Interviewer: Which surface of the target, ribosome-binding factor A from Phycisphaerae, does this minibinder cover?

Target: MSSHRVERVASVVRMVVSDAIANRLSDPRISHMSSVTRVEVSGDLRYATVLVSVMGSDTEGRRTLAGLQHARGYVQSLLAKRLTLRQCPLLRFQLDESIKRGSETVRLIEQTMAHDRPEATPAGEATAGEPAREPERNSGAGA

Starting binder: DHDPDDDELRRRKLQFLYWFLYLYLSFLESLLALLDDGDGDDIDEDEILEYLRFFFYMFARMWRRFLAYFRRQ

Backbone model:
Amino acid sequence: MSSHRVERVASVVRMVVSDAIANRLSDPRISHMSSVTRVEVSGDLRYATVLVSVMGSDTEGRRTLAGLQHARGYVQSLLAKRLTLRQCPLLRFQLDESIKRGSETVRLIEQTMAHDRPEATPAGEATAGEPAREPERNSGAGA
Amino acid sequence: DHDPDDDELRRRKLQFLYWFLYLYLSFLESLLALLDDGDGDDIDEDEILEYLRFFFYMFARMWRRFLAYFRRQ
Repeated sequence: MSSHRVERVASVVRMVVSDAIANRLSDPRISHMSSVTRVEVSGDLRYATVLVSVMGSDTEGRRTLAGLQHARGYVQSLLAKRLTLRQCPLLRFQLDESIKRGSETVRLIEQTMAHDRPEATPAGEATAGEPAREPERNSGAGA
Repeated sequence: DHDPDDDELRRRKLQFLYWFLYLYLSFLESLLALLDDGDGDDIDEDEILEYLRFFFYMFARMWRRFLAYFRRQ
């Protein structure tokens, strides 16, 4: 009665929130390129954390999150209707950072490989003695 | 002076396809967890079908957005 119900609740939460984002919420802060990627329901069914991935800039992600937070009560009521009112977890929204972490890891690996060796030794990059000279490079306005 | 719109559009298409794939794999993971975590009461077949139907609806919607981007240039 416990773990199967958690996953069933998670699937319903995913459906309700995804439908709300696509069809119910008109807040312009919510990106059209957002989608629920994961729902984590606590074992006692008190909380459901909804991870949302937003394609685009960090600013678009934060705006989407703000719009979802503003609409939380409305989405909560939609969820309660689907789960029958006995047990409706409290919704929490978060951004899914997994795609960003994966992309940054790849970039870090590529930067390390740019030294011709995929070695973790930070040799030679410690020469951070840049000239403190902000020269009037004639193209300084266009950099 | 500014980059060709075609290159940015191509990058957007590839980013969308990667994002689309990530969403699909995330859905499959949730479906497998749902099916694997049964503890004596099966999830109702009608609810599984509703979950699948909703998934295809959402993916068709996102695919139409992708085609709209392709059409605009």

Designer: Its two helices cover the target's helical stretch from S3 to N23, the neighbouring strands and loops, and a patch around I99. Every structure and binding outcome here is predicted, not measured.

Interviewer: Does the binder mutant L23→Y, D41→L, D42→L bind more tightly? L23 rests on target S35, D41 grazes target H4, and D42 has no steady partner.

Designer: No, far less tightly, by prediction. No reliable pose emerges. Tyrosine may be too bulky against the strand, though the loop leucines could also matter.

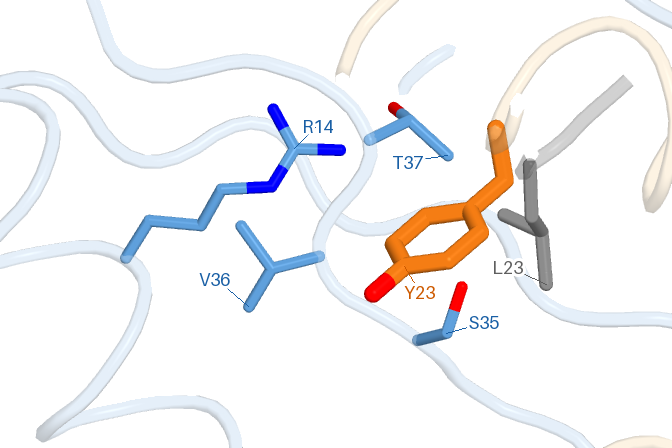
L23→Y near target R14, S35, V36 and T37, with the old side chain gray, the new orange and the target blue. Each close-up shows one of several predicted models, with close polar atoms joined by dashes; the text counts only contacts that most of the models share.

Interviewer: Would F16→V, I43→T, Y69→D hurt the grip? F16 lies on target M33 and M55, I43 brushes target H4, and Y69 makes no lasting contact.

Designer: Yes, predicted binding weakens. V16 keeps only M55, T43 loses H4, and D69 grazes M33. Valine may be too short to span both methionines.

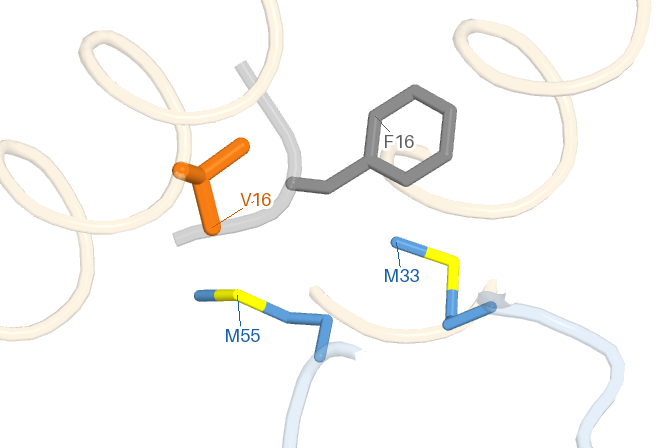
F16→V beside target M33 and M55.

Interviewer: True or false: L23→V, D37→A, R65→K changes binding little. L23 meets target S35, and R65 target H32. D37 hydrogen-bonds to target S3 and touches H4 and E7.

Designer: False; predicted binding improves, and this becomes the parent for further substitutions. V23 keeps S35, A37 keeps H4 and E7, and K65 grazes H32. Removing a negative charge beside E7 plausibly helps, though its share isn't isolated.

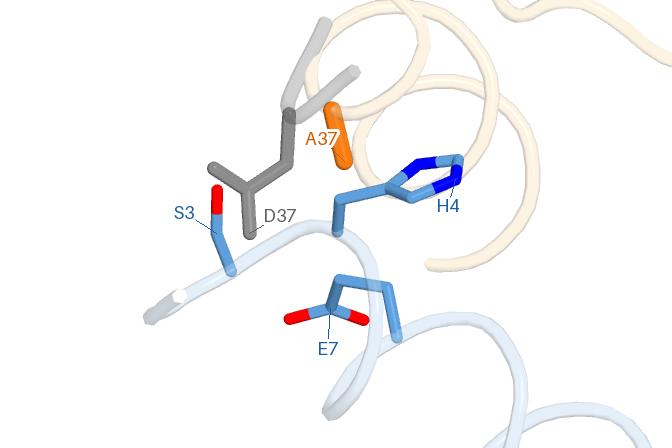
D37→A beside target S3, H4 and E7.

Interviewer: Does K13→I, G40→Q, Y51→F bind more tightly than this parent? Only Y51 contacts the target, at S11 and M15.

Designer: No, less tightly in the model. F51 holds M15 but loses S11, suggesting the hydroxyl suits that polar neighbour.

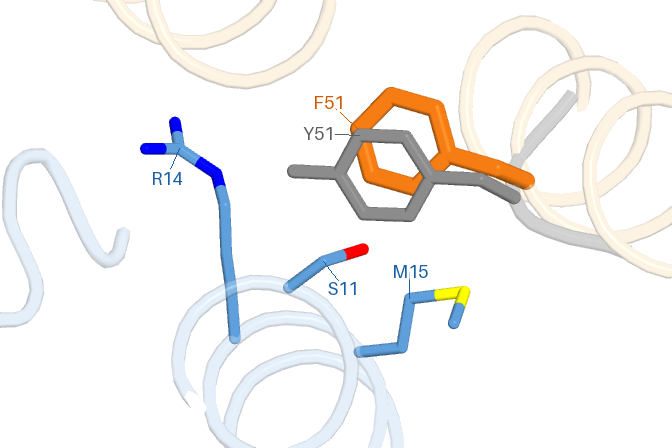
Y51→F near target S11, R14 and M15.

Interviewer: Would W19→S, D42→I, Y51→L hurt? W19 nestles against target M33, S34, S35, M55 and I99 and hydrogen-bonds to S53. Y51 meets target S11 and M15; D42 is free.

Designer: Yes, predicted binding weakens sharply, leaving no dependable pose. Serine probably cannot fill tryptophan's pocket, although losing the Y51 ring may contribute.

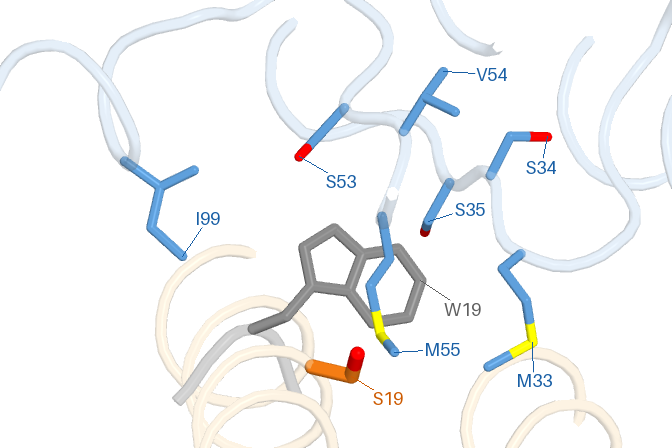
W19→S, laid onto the parent's pose, among target M33, S35, S53, M55 and I99.

Interviewer: True or false: A37→G, E47→D, F54→K matters little. A37 touches target H4 and E7, E47 salt-bridges target R8, and F54 covers target M15 and S18.

Designer: False; modelled binding deteriorates greatly. G37's backbone bonds to R8, while D47 and K54 pair with target R82 and D19 respectively. These bonds apparently cannot replace the lost packing.

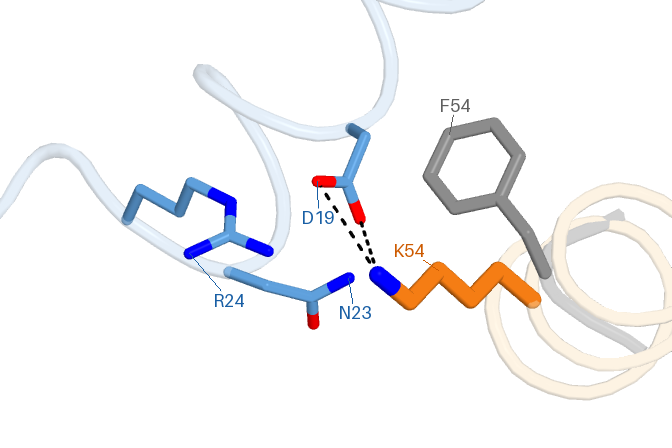
F54→K near target D19, N23 and R24, with the parent laid onto the new pose.

Interviewer: Does F27→L, R61→K, W63→F tighten binding? F27 grazes target R14, R61 hydrogen-bonds to target A22's backbone, and W63 has no steady partner.

Designer: No, it should bind about as tightly, so the parent stays. L27 settles against R14, and K61 touches A22 without the bond. Gain and loss may cancel.

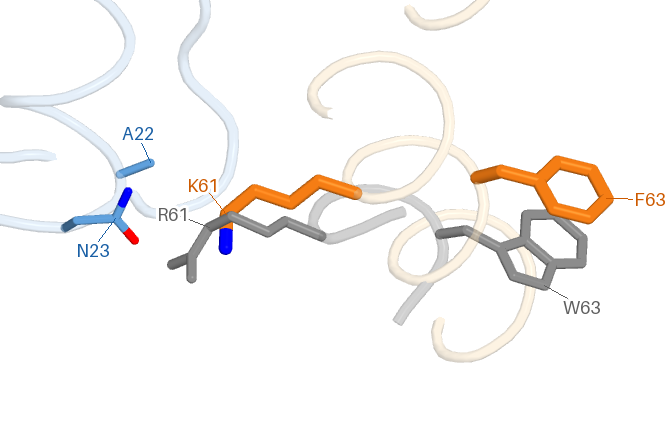
R61→K and W63→F, with target A22 and N23.

Interviewer: Would G38→Q, D42→H, F54→I loosen the grip? G38 brushes target H4, D42 is free, and F54 covers target M15 and S18.

Designer: Yes, weaker binding is expected. Q38 grazes target R8, I54 keeps only M15, and binder L34 leaves target E7 and R8. Isoleucine may cover this helix less well than a flat ring.

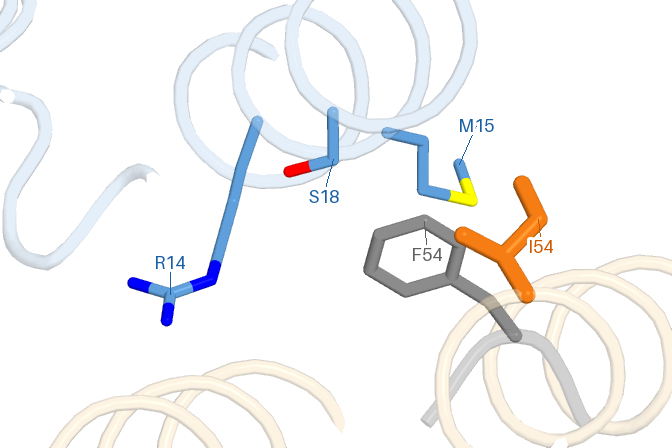
F54→I near target R14, M15 and S18.

Interviewer: True or false: Y22→W, A33→I, K65→P changes little. Y22 lies on target T37 and hydrogen-bonds to D96; A33 and K65 skim target E7 and H32 respectively.

Designer: False; predicted binding falls steeply. I33 leans on E7, but W22 loses the bond and most packing, and P65 loses contact. Proline may also disrupt the second helix.

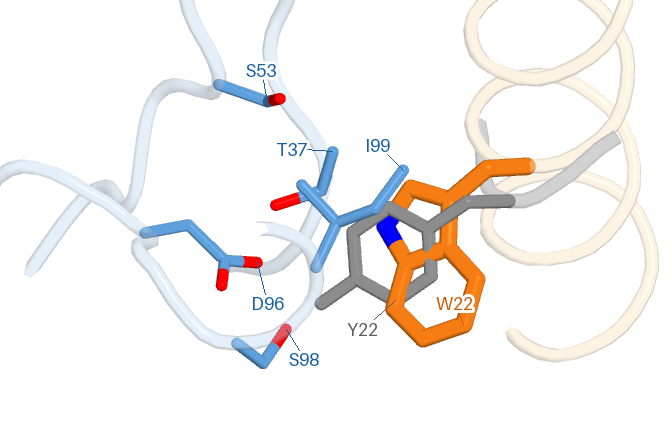
Y22→W near target T37, D96, S98 and I99.

Interviewer: Does Y18→R, A37→Q, G38→A bind more tightly? Y18 touches target I99, A37 meets target H4 and E7, and G38 grazes H4.

Designer: No, about as tightly by prediction, and the parent stays. R18 keeps I99, and Q37 bonds to the backbone of target S3 and H4. Binder L34 trades target E7 and R8 for S11, perhaps offsetting those bonds.

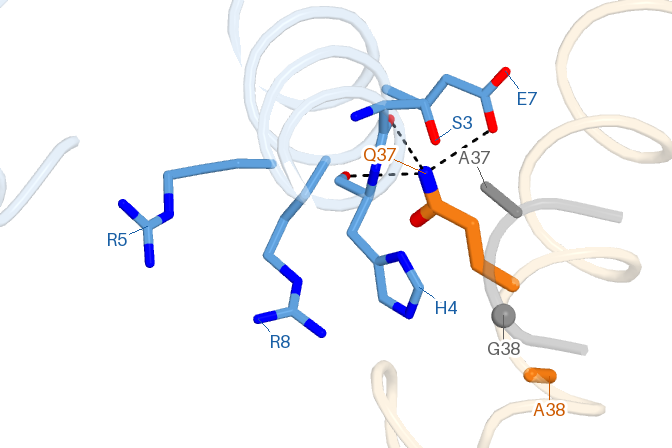
A37→Q and G38→A near target S3, H4, E7 and R8.

Interviewer: Would Y18→P, A37→M, R61→Y hurt? Their target partners are I99 for Y18, H4 and E7 for A37, and A22 for R61.

Designer: Yes, computed binding weakens greatly. M37 keeps its partners, Y61 loses the backbone bond, and P18 scarcely reaches I99. Proline within the first helix is a likely cause.

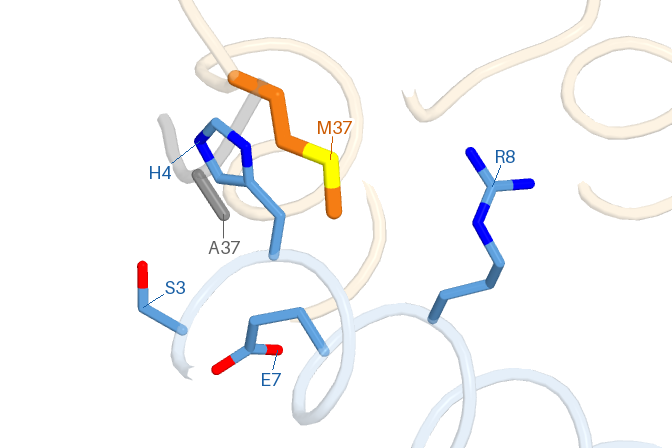
A37→M near target S3, H4, E7 and R8.

Interviewer: True or false: E50→K, R61→N, K65→Q makes little difference. E50 touches target M15 and salt-bridges R82, R61 bonds to target A22, and K65 skims target H32.

Designer: False; predicted binding deteriorates. K50 keeps M15 but probably repels R82, and the shorter N61 loses contact.

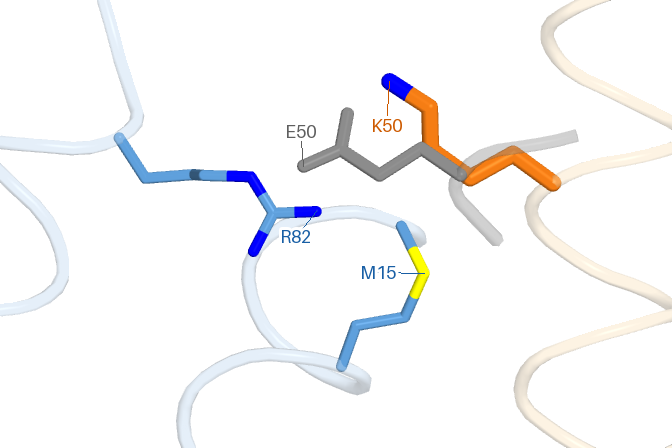
E50→K beside target M15 and R82.

Interviewer: Does L21→T, D42→G, F56→E bind more tightly? None of these residues steadily touches the target.

Designer: Yes, more tightly in the prediction, making it the new parent. The replacements make no steady contact either, but binder Y22 gains target S98, and binder F55 gains target R14 and M15. The effect seems indirect, and the contacts don't reveal its cause.

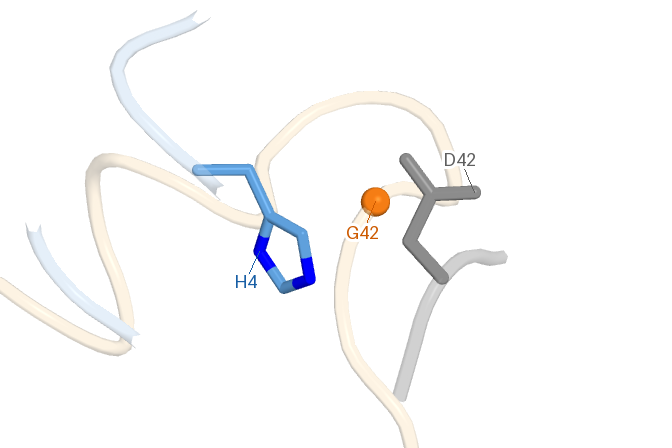
D42→G, with target H4.

Interviewer: Would Y18→A, F27→L, M62→H hurt? Y18 now rests on target V106, while F27 and M62 graze target R14 and S35 respectively.

Designer: Yes, modelled binding weakens. The pose shifts, with L27 against R14, H62 hydrogen-bonded to S35, and A18 only brushing target I99. Either the lost ring or the shift could be responsible.

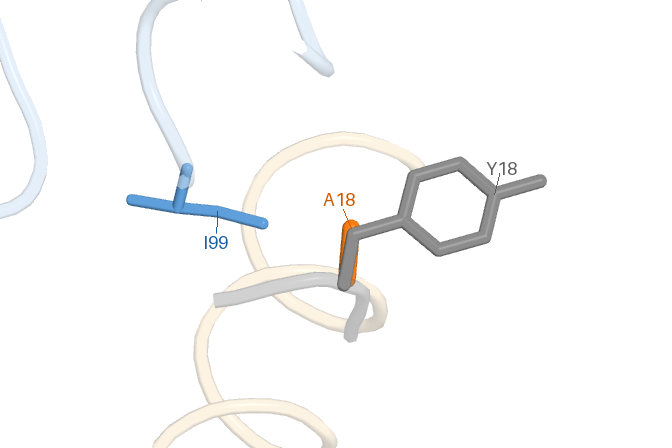
Y18→A near target I99, with the parent laid onto the new pose.

Interviewer: True or false: F27→L and M62→H change little when combined instead with G40→Q, at a loop position without steady contact.

Designer: False; predicted binding deteriorates. L27 and H62 make those same contacts, and the pose shifts even with Y18 retained. Since F27→L appears in an earlier neutral mutant, H62 is the likelier cause.

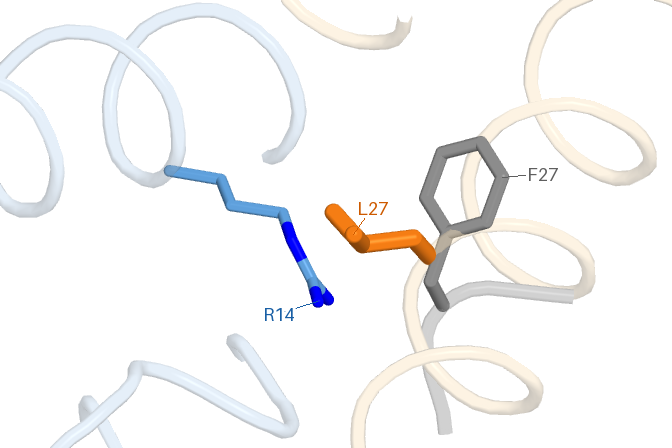
F27→L beside target R14.

Interviewer: Does Q15→Y, F54→W, R61→A bind more tightly? Q15 touches target M55, F54 covers target M15, S18 and D19, and R61 bonds to target A22.

Designer: No, far less tightly, as modelled. Y15 adds target I99, but W54 keeps only M15, A61 loses contact, and binder F55 loses its packing. Tryptophan may be too large here.

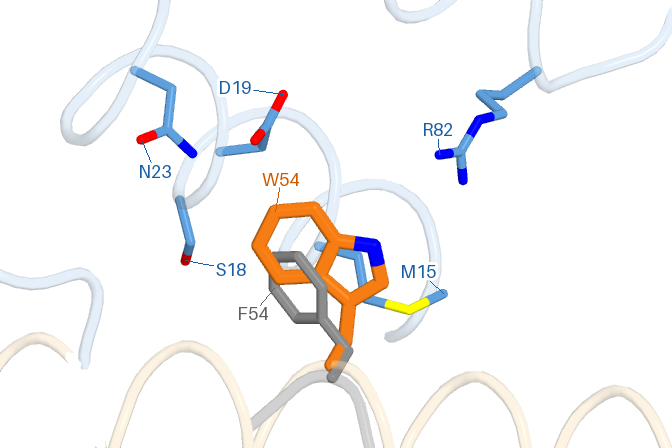
F54→W near target M15, S18, D19, N23 and R82.

Interviewer: Would Y18→E, F27→E, F55→I hurt? Y18 meets target V106, F27 skims target R14, and F55 lies across target R14, M15 and S18.

Designer: Yes, weaker binding is predicted. E27 salt-bridges R14, but E18 merely brushes target I99 and S103, and I55 loses contact. The missing aromatic packing probably outweighs the bridge.

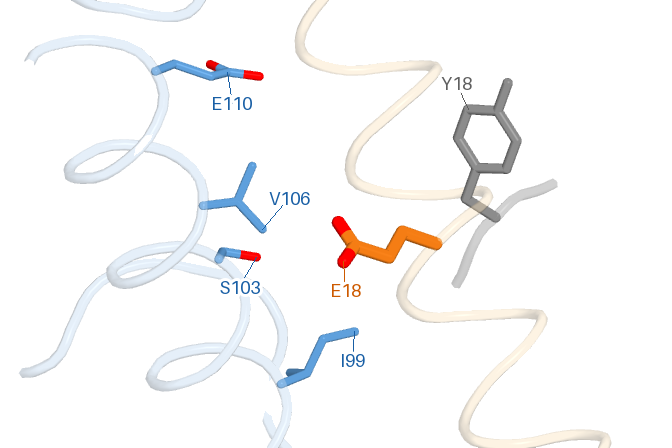
Y18→E near target I99, S103, V106 and E110.

Interviewer: True or false: V23→Y, G38→E, F54→R changes little. V23 sits on target S35, G38 grazes target H4, and F54 covers target M15, S18 and D19.

Designer: False; predicted binding drops sharply, with no trustworthy pose. Tyrosine at 23 and a positive charge at 54 each echo earlier large losses, so either may contribute.

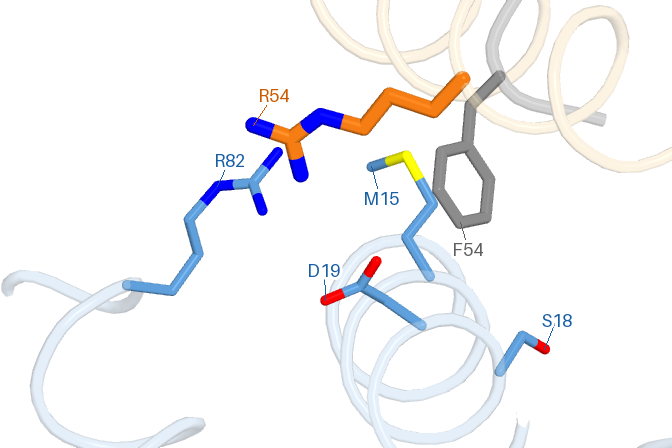
F54→R, laid onto the parent's pose, near target M15, S18, D19 and R82.

Interviewer: Which design is best overall?

Designer: The one carrying L23→V, D37→A and R65→K, plus L21→T, D42→G and F56→E. It has a confidently modelled interface and far better predicted binding than the start.

Its sequence: DHDPDDDELRRRKLQFLYWFTYVYLSFLESLLALLDAGDGDGIDEDEILEYLRFFEYMFARMWRKFLAYFRRQ

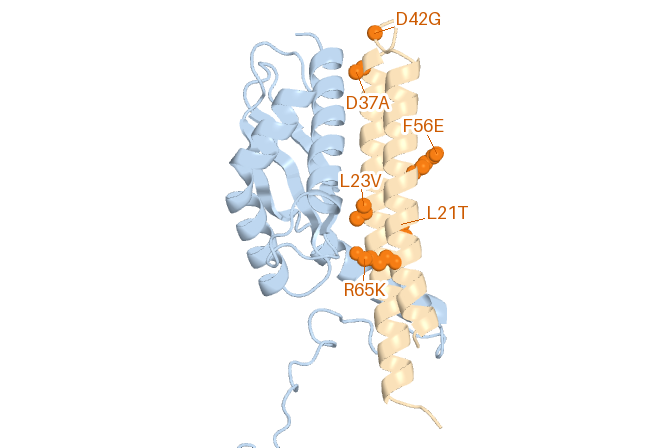
The final complex, target pale blue and binder pale orange, with side chains changed from the start as orange spheres.

Interviewer: What does this target want from a binder?

Designer: Substitutions come in groups here, so individual roles are inferred. On the binder's first helix, the predictions favor aromatics: F16 on target M55, W19 between target M33, M55 and I99, Y18 on target V106, and Y22 bonding to target D96. They also favor a compact residue at 23 and an uncharged one at 37.

On the second helix, they favor Y51, F54 and F55 around target M15, flanked by E47 and E50 pairing with target R8 and R82. Position 61 suits arginine or lysine, long enough to reach target A22.

They argue against helical prolines, tyrosine at 23, histidine at 62, positive charge at 50, and any tested replacement of F54. A new salt bridge or hydrogen bond is not expected to repay lost aromatic packing.